Our target was ComFB, a protein from Clostridia named for competence, the ability of bacteria to take up DNA. The sequence we used may be one domain of it.

The target's sequence: MYAIYYFIVLNIIYAGDCKMEKTKKEYVLVNIAEELVRKKARELMADYDICKCEKCFLDVCAIVLNQSDAMYYTTEKGKLLQLLEATDYQFKTDLVVMILQAMKSVKENPKH

The site was a mostly helical patch. Leu44, Val96, Val97 and Leu100 gave it greasy ground, and Tyr89 added an aromatic ring. Around them sat a good deal of charge: Lys40, Lys92, Lys104 and Lys107 on the positive side, Asp47, Asp49 and Asp94 on the negative. Tyr48 and Asp49 lay in a loop at the edge.

The binder was a nanobody, a single small antibody domain that reaches its target mainly through three loops, CDR1, CDR2 and CDR3.

The starting binder's sequence: EVQLVESGGGLVQAGGSLRLSCVASGIDVENNALAWYRQPPGNERDWVATIAKKDLFYADSVKGRFTVSRDNAKNTLYLQMNSLEPEDTATYYCWDDIDNIWGQGTLVTVSS

Computed backbone of the complex, before any changes:
Amino acid sequence: MYAIYYFIVLNIIYAGDCKMEKTKKEYVLVNIAEELVRKKARELMADYDICKCEKCFLDVCAIVLNQSDAMYYTTEKGKLLQLLEATDYQFKTDLVVMILQAMKSVKENPKH
Amino acid sequence: EVQLVESGGGLVQAGGSLRLSCVASGIDVENNALAWYRQPPGNERDWVATIAKKDLFYADSVKGRFTVSRDNAKNTLYLQMNSLEPEDTATYYCWDDIDNIWGQGTLVTVSS
Repeated sequence: MYAIYYFIVLNIIYAGDCKMEKTKKEYVLVNIAEELVRKKARELMADYDICKCEKCFLDVCAIVLNQSDAMYYTTEKGKLLQLLEATDYQFKTDLVVMILQAMKSVKENPKH
Repeated sequence: EVQLVESGGGLVQAGGSLRLSCVASGIDVENNALAWYRQPPGNERDWVATIAKKDLFYADSVKGRFTVSRDNAKNTLYLQMNSLEPEDTATYYCWDDIDNIWGQGTLVTVSS
């Protein structure tokens, strides 16, 4: 499984626990849906009859992300739980449907 | 293990019709995103059509002539091809967008 690499640092707290200084632990606030959508949209758009410019790509991603459930995590355990949900075929199919619907919308009304 | 097996290809005269089948095992066609691609002789594979849940998507070159459908009881995806043209000559492949699995392909030859 490929890790999704993007970091949103909203409230990194290293306060109050001396042993934390030896094993620095960074807390993040990450929406894993962003990486999932970006990756799948790139794959689908590469093969389909749609403009592949950065603006059209970002418009597809934005439409999908605004309709999808947020998948935030702050811990490694939370990340694993979100990734396990993302392995579900119903989730994967729903993601593909949303991306294809967004691609149709962008193709019909591009804003580039 | 996911397997996709295409059939129904053959030689047909221009203006004719042909129906391709893709029998799936290891997945349910109802709850998946499945596509038809084609590879003309000496060329790259081109996307033809996709069915994801209740949504249907077609390449511009086949709209109005090709129809995708499925039979969930037989776990089979169909491609109905009408008004065939010599340019439709290709090996047709079934593709699983979720598992990234190809079938072995079925050859369609359209003679003028």

One thing to hold on to throughout: structures and binding effects here were all computed, and none of them was measured.

In the starting model, CDR2 did much of the work. The binder's Phe57 lay against the target's Leu100 and Gln101, Lys53 paired with Asp94, and Asp55 hydrogen-bonded to Gln101. In CDR3, Ile98 sat on Tyr89 and Lys92, with Asp99 also touching Tyr89. Framework residues Tyr37, Trp47 and Asp60 held the edge near Asp47, Tyr48 and Asp49. Each step below altered the running best, which at first was this design.

The first step was a single swap in CDR2, Phe57Tyr. Following Phe57Tyr, the modelled binder–target complex showed impaired binding, a plain loss, so the start remained the running best. Phe57 had been resting on Leu100 and Gln101. Tyrosine keeps the ring but adds a polar hydroxyl, which may have suited the greasy side of that contact less well. The model gave no reliable placement for the new side chain, so that stays an inference.

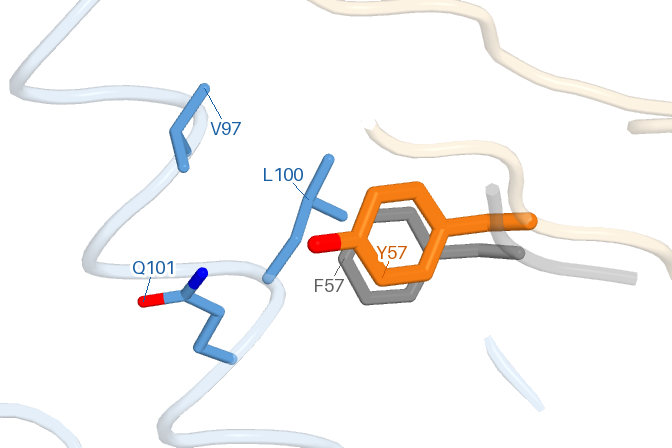
Phe57Tyr in close-up, with the old side chain in gray, the new one in orange, and the target's Val97, Leu100 and Gln101 in blue. Throughout, dashed lines are the polar contacts of just the one model drawn; the text goes by what most predictions agree on, which may be fewer bonds.

The next step made three swaps together: Phe57Ala in CDR2, with Asp99Glu and Asn100Thr in CDR3. The predicted outcome of the trio for engagement of the target was a large loss, and the starting design was kept. Alanine is far smaller than phenylalanine, so contact with Leu100 and Gln101 probably shrank. Asp99 had hydrogen-bonded to Tyr89, while Asn100 had no steady contact with the target. With all three changed at once, the loss can't be pinned on any one of them.

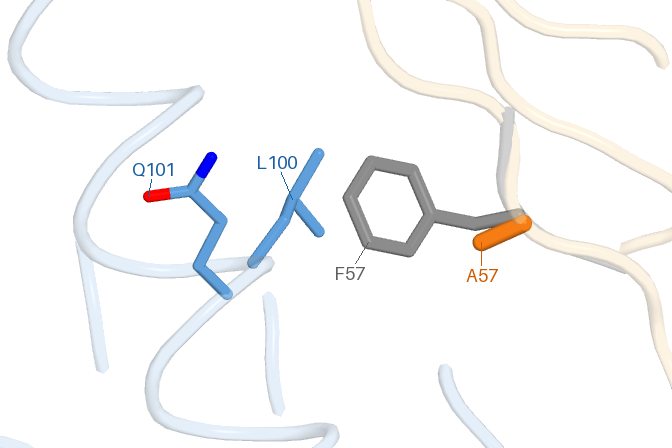
Phe57Ala, one of the three swaps, laid onto the earlier design's pose beside the target's Leu100 and Gln101.

Then came Ala59Leu, near the end of CDR2. Against the target, Ala59Leu made for a much worse binder by prediction, and the running best didn't move. Ala59 had made only a slight contact with the target's Asp49. Leucine is bulkier and greasy, a doubtful neighbor for a charged aspartate, and that may be part of the cost.

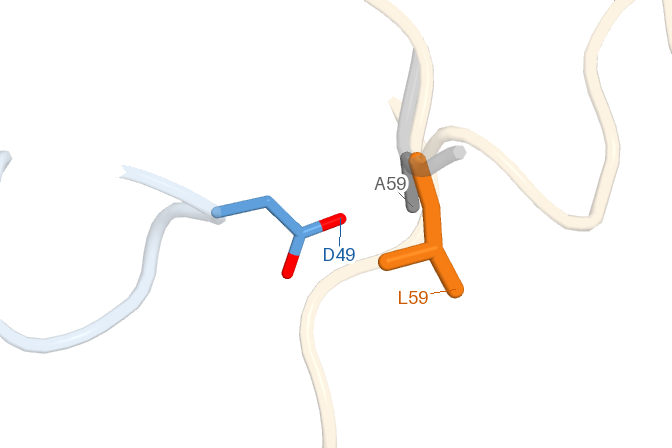
Ala59Leu laid onto the earlier design's pose, with the target's Asp49.

Next was Asp55Trp, also in CDR2. The computed verdict on Asp55Trp was strongly reduced binding, so the start carried on. Asp55 had hydrogen-bonded to the target's Gln101. Tryptophan is large and mostly nonpolar, and it can't replace the carboxylate, so losing that polar partnership is a reasonable suspect.

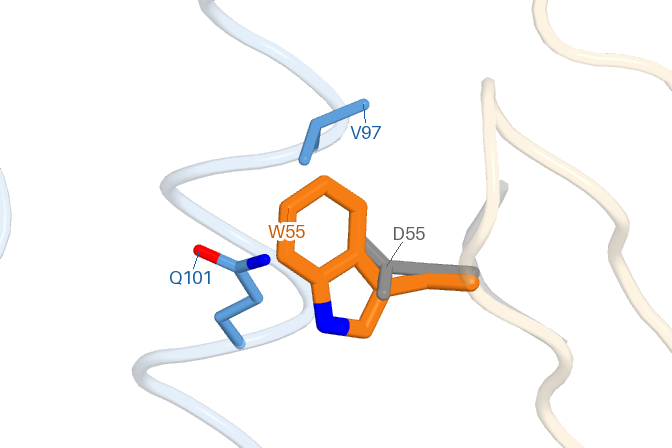
Asp55Trp laid onto the earlier design's pose, with the target's Val97 and Gln101.

We moved to CDR3 for Ile98Thr. If Ile98Thr were made, binding to the target would probably be badly compromised, according to the prediction, and the swap was dropped. Ile98 had nestled against Tyr89 and Lys92. Threonine is smaller and more polar, so it likely offered less greasy surface to the tyrosine ring and the lysine's carbon chain.

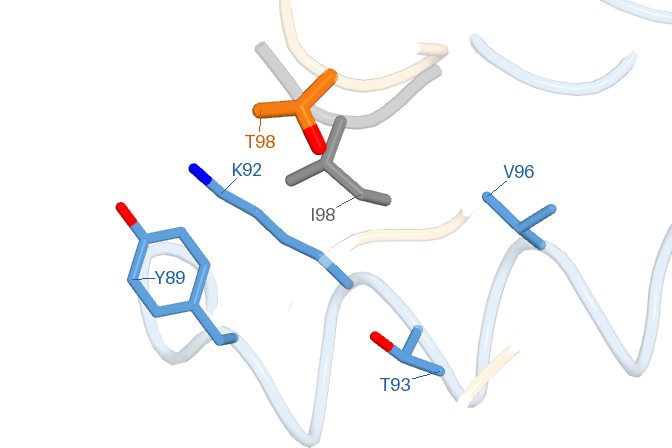
Ile98Thr in close-up, with the target's Tyr89, Lys92, Thr93 and Val96.

Back in CDR2, the step was Ala52Gln. So here's the deal with the Ala52Gln variant: it was predicted to bind the target far worse, and the start held its place. Ala52 had only grazed Val97 and Leu100. Glutamine put a longer, polar side chain next to two greasy residues, which may have been both too big and the wrong character.

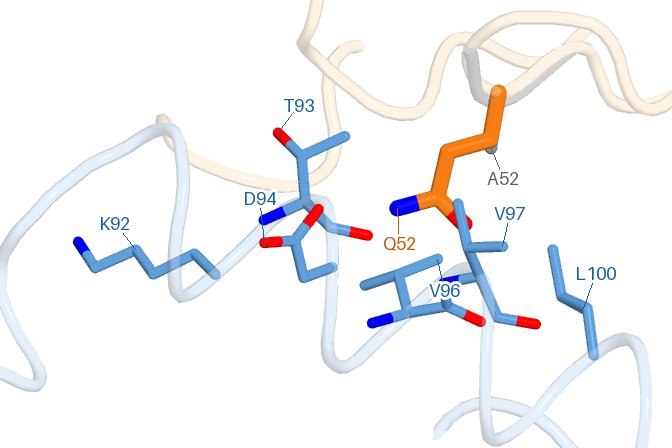
Ala52Gln laid onto the earlier design's pose, with the target's Lys92, Thr93, Asp94, Val96, Val97 and Leu100.

Another trio followed: Asn32Arg in CDR1, with Ala52Pro and Phe57Leu in CDR2. Following these three swaps, the modelled complex showed severely impaired binding, and the running best was unchanged. Asn32 had lightly touched Tyr89 and Thr93, Ala52 had skimmed Val97 and Leu100, and Phe57 had covered Leu100 and Gln101. Leucine is greasy but lacks the aromatic ring. That may have mattered, though the other two swaps could equally be to blame.

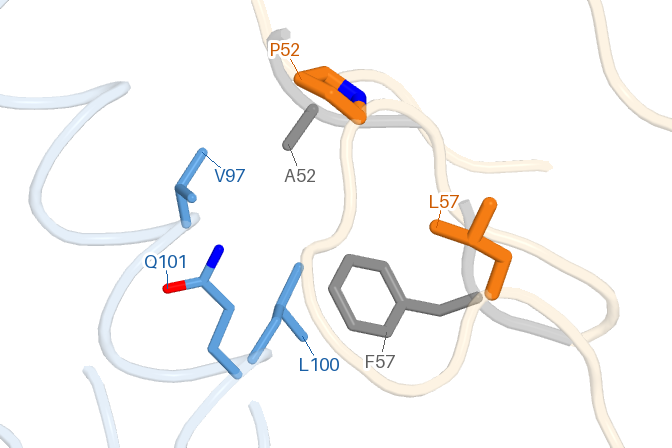
Phe57Leu and Ala52Pro, two of the three swaps, laid onto the earlier design's pose with the target's Val97, Leu100 and Gln101.

The next step tested CDR1 alone, with Asn32Lys. The expected outcome of Asn32Lys for engagement of the target was a plain loss, so it wasn't carried forward. Asn32 sat near Tyr89 and Thr93, with only light contact. Lysine brought a positive charge to a face that already held several lysines, Lys92 among them, so repulsion may have contributed.

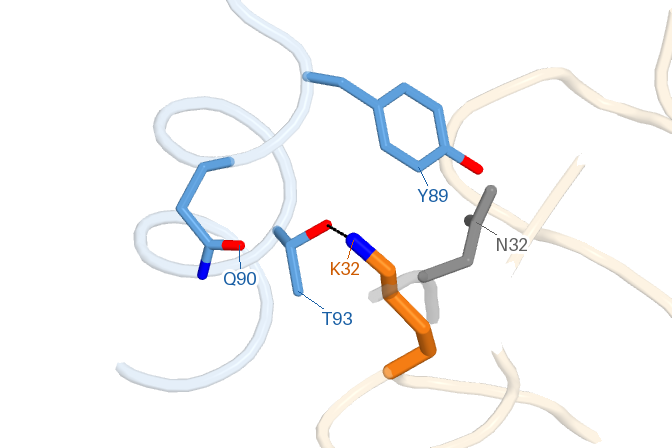
Asn32Lys in close-up, with the target's Tyr89, Gln90 and Thr93.

Three swaps came next: Lys53Tyr and Phe57Ile in CDR2, and Ile98Asn in CDR3. Against the target, this trio made for a worse binder in the prediction, and the start stayed in front. Lys53 had paired with Asp94 while lying along Thr93 and Val97, and tyrosine gave up that charge. Ile98Asn also put a polar side chain where a greasy one had met Tyr89 and Lys92. The effects can't be separated here.

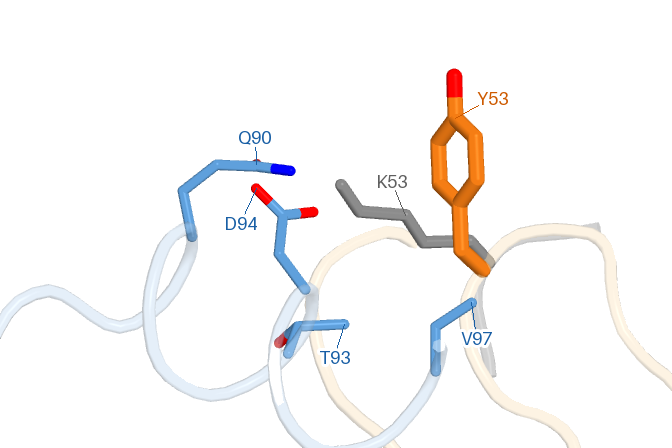
Lys53Tyr, one of the three swaps, laid onto the earlier design's pose with the target's Gln90, Thr93, Asp94 and Val97.

Position 98 then had a step to itself, with Ile98Gln. The predicted verdict on Ile98Gln was reduced binding, a plain loss, and the isoleucine was retained. Glutamine is about as long as isoleucine or longer, so lack of reach is an unlikely culprit. Its polarity, set against Tyr89 and the carbon chain of Lys92, is a likelier one.

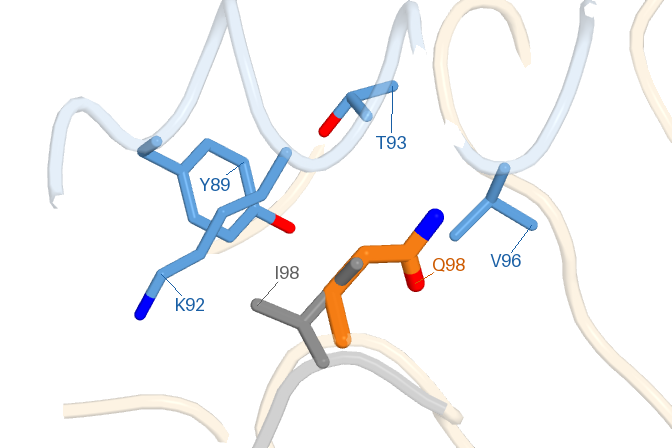
Ile98Gln in close-up, with the target's Tyr89, Lys92, Thr93 and Val96.

Phe57 was up again, this time as Phe57Arg. If Phe57Arg were made, binding to the target would probably be heavily compromised, the prediction said, and the phenylalanine stayed. The swap replaced a greasy ring on Leu100 and Gln101 with a positive charge. The target's Lys104 was close by, so like charges may have added to the trouble.

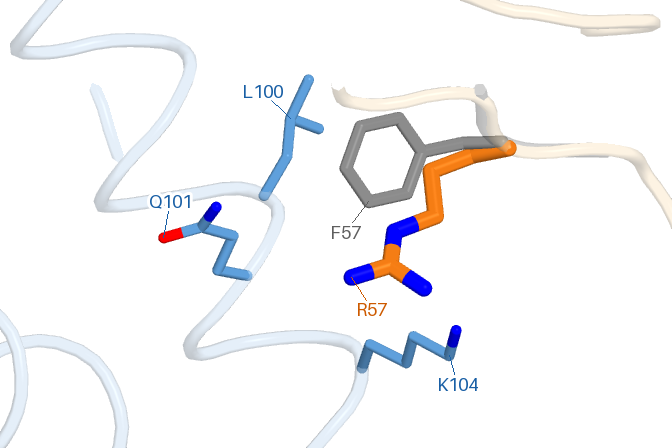
Phe57Arg laid onto the earlier design's pose, with the target's Leu100, Gln101 and Lys104.

The next trio was Ile27Val in CDR1, Lys53Tyr in CDR2 and Asp99Asn in CDR3. So here's the deal with this variant: it was predicted to bind the target better, a plain gain, and it became the running best. Tyr53 lost the old salt bridge but hydrogen-bonded to Gln90 and Asp94 and lay against Thr93, Asp94 and Val97. Val27 sat more firmly on Tyr89 than Ile27 had, while Asn99 kept only a faint touch there. Tyrosine's mix of ring and hydroxyl plausibly suited its mixed surroundings, but the gain belongs to the three together.

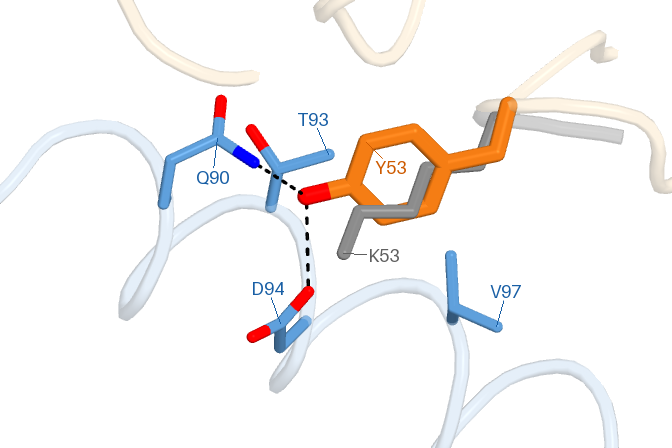
Lys53Tyr, one of the three swaps, with the target's Gln90, Thr93, Asp94 and Val97.

On that new background came three CDR2 swaps: Thr50Ser, Tyr53Phe and Phe57Leu. Following them, the modelled complex showed severely impaired binding, so the running best kept its Tyr53. Phenylalanine has no hydroxyl, so the side-chain hydrogen bonding of Tyr53 with Gln90 and Asp94 could not survive. Thr50 had hydrogen-bonded to Tyr48, and Phe57 had covered Leu100 and Gln101, so either of those swaps may share the blame.

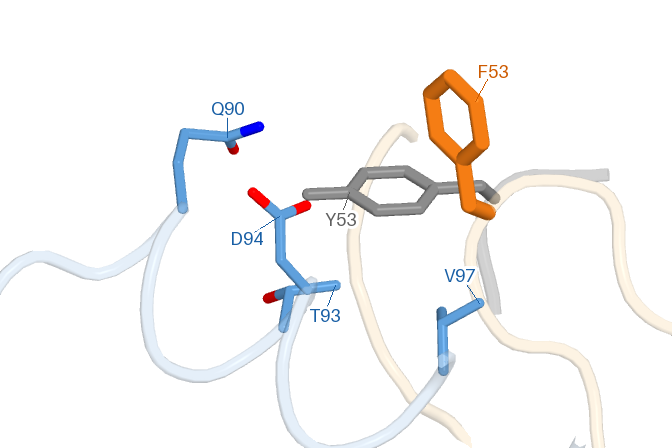
Tyr53Phe, one of the three swaps, laid onto the earlier design's pose with the target's Gln90, Thr93, Asp94 and Val97.

Position 53 was then changed alone, with Tyr53Arg. The predicted outcome of Tyr53Arg for engagement of the target was a large loss, and the tyrosine was kept. Tyr53 had hydrogen bonds to Gln90 and Asp94 to lose. Yet arginine could in principle pair with Asp94, as Lys53 once had, and with no dependable pose for it, the contacts don't really explain so big a drop.

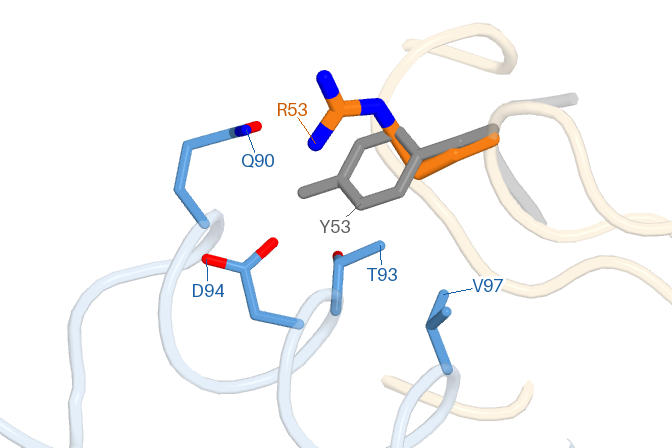
Tyr53Arg laid onto the earlier design's pose, with the target's Gln90, Thr93, Asp94 and Val97.

The step after that was Asn100Glu in CDR3. Against the target, Asn100Glu made for a far better binder by prediction, and it became the running best. The contacts don't account for it. Asn100 had no steady partner, and Glu100 gained none; the one thing near it was the target's Glu43, a like charge that should hardly help. Perhaps the added negative charge suited the lysines of this face more broadly, but that is a guess.

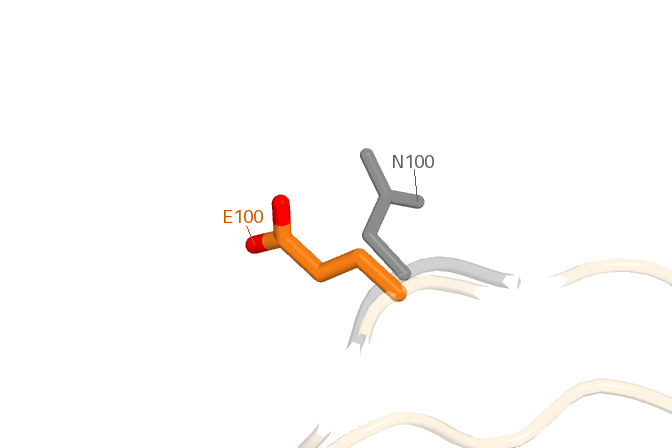
Asn100Glu in close-up, with no target residue close enough to be drawn.

Tyr53Arg then returned, now alongside Glu100. The computed verdict on Tyr53Arg this time was improved binding, a plain gain, and the variant became the running best. Arg53 formed a salt bridge with Asp94 and lay along Thr93 and Val97, giving up Tyr53's hydrogen bonds. Elsewhere, Asn31 picked up hydrogen bonds to Tyr89 and Gln90, while Ala33 let go of Val96. Opposite charges meeting at Asp94 make sense of the gain, but the same swap had failed before Asn100Glu, so its value seems to depend on context.

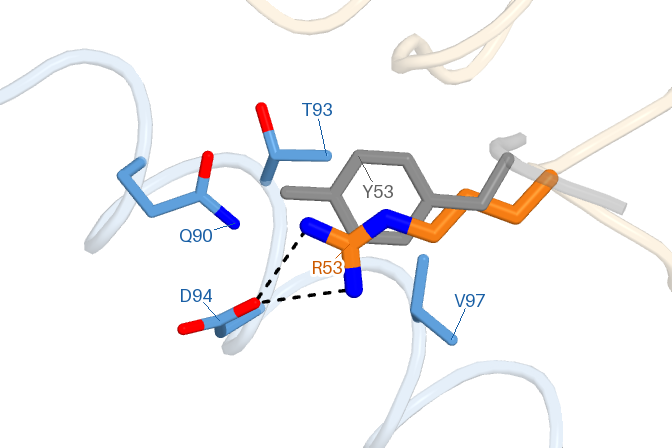
Tyr53Arg in close-up on the Glu100 background, with the target's Gln90, Thr93, Asp94 and Val97.

Three more CDR2 swaps followed: Thr50Ile, Arg53Gln and Leu56Tyr. If these three were made, binding to the target would probably be badly compromised, by the prediction, and the running best stood. Glutamine carries no charge, so it could not keep the salt bridge to Asp94. Isoleucine could not keep Thr50's side-chain hydrogen bond to Tyr48. Leu56 had no steady contact to lose, and the three effects remain tangled.

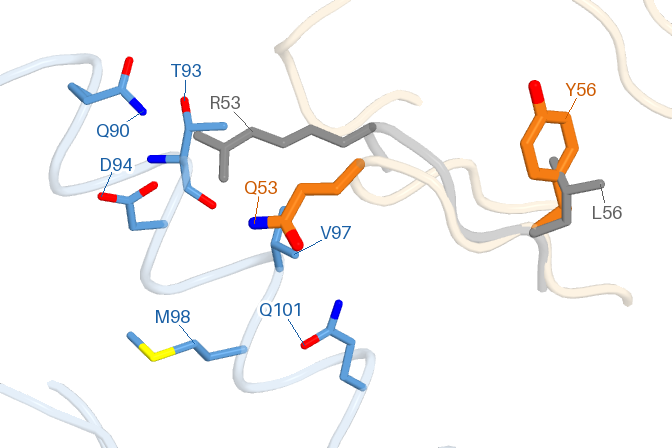
Arg53Gln and Leu56Tyr, two of the three swaps, laid onto the earlier design's pose with the target's Gln90, Thr93, Asp94, Val97, Met98 and Gln101.

Next was Asp97Glu in CDR3. So here's the deal with the Asp97Glu variant: it was predicted to bind the target about the same, and the running best kept its aspartate. Both residues are acidic, and both made a salt bridge with Lys40. The longer glutamate also touched Leu44 and Val96, and Glu100 now reached Lys40, but Ile98 lost its backbone hydrogen bond to Lys92. Those changes may roughly have cancelled out.

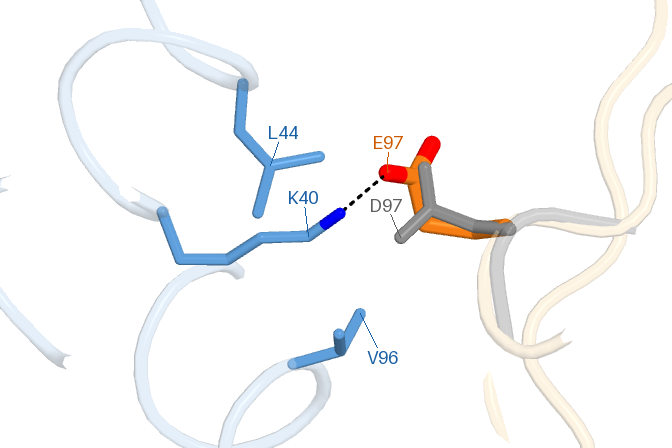
Asp97Glu in close-up, with the target's Lys40, Leu44 and Val96.

The last step combined Thr50Arg, Ala52Leu and Phe57Trp, all in CDR2. Following this trio, the modelled complex showed severely impaired binding, and nothing was carried forward. Thr50 had hydrogen-bonded to Tyr48, Ala52 had barely met Val97 and Leu100, and Phe57 had rested on Leu100 and Lys104. All three new side chains were bulkier, so crowding is a fair suspicion, though no single swap can be singled out.

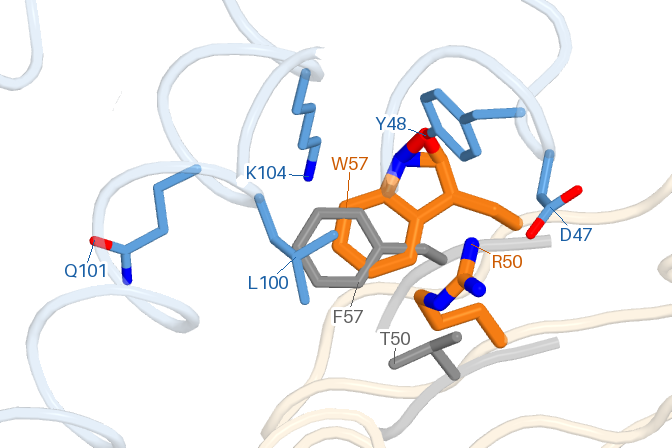
Phe57Trp and Thr50Arg, two of the three swaps, with the target's Asp47, Tyr48, Leu100, Gln101 and Lys104.

So the overall best was the design that came out of the second Tyr53Arg step. Relative to the start it carried Ile27Val, Lys53Arg, Asp99Asn and Asn100Glu, and it was predicted to bind far better than the start.

The final binder's sequence: EVQLVESGGGLVQAGGSLRLSCVASGVDVENNALAWYRQPPGNERDWVATIARKDLFYADSVKGRFTVSRDNAKNTLYLQMNSLEPEDTATYYCWDDINEIWGQGTLVTVSS

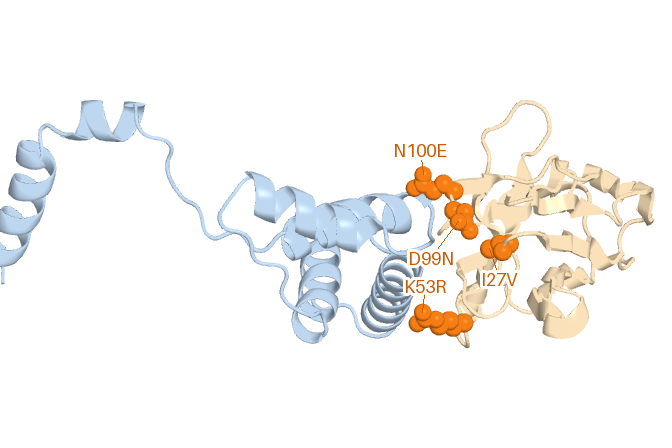
The whole final complex, with the target in pale blue, the binder in pale orange, and the side chains that differ from the start as orange spheres.

What, then, did this target want from a binder? The predictions favored a greasy side chain at position 98, against Tyr89 and Lys92: threonine and glutamine each lost there on their own. They favored phenylalanine at 57, over Leu100 and its neighbors. Tyrosine and arginine lost there alone, while alanine, leucine, isoleucine and tryptophan lost only in company, so those verdicts are softer.

At 53, facing Asp94, the best design used a positive charge, but tyrosine had served in an earlier winning trio, and arginine paid off only once Glu100 was in place. An acid at 97 suited Lys40, with aspartate and glutamate about equal. Glutamate at 100 brought the largest gain from a single swap, for reasons the contacts leave open. Asp55 was worth keeping for Gln101, and Thr50 probably for Tyr48, though Thr50 was never tested alone.

As for what to avoid, the predictions spoke against bulk at 59, and against a long polar side chain at 52, where larger replacements also lost in combinations. They disfavored added positive charge at 32, clearly for lysine and less certainly for arginine. In short, they favored a greasy center, charges matched to their opposites around it, and small residues where the fit looked tight.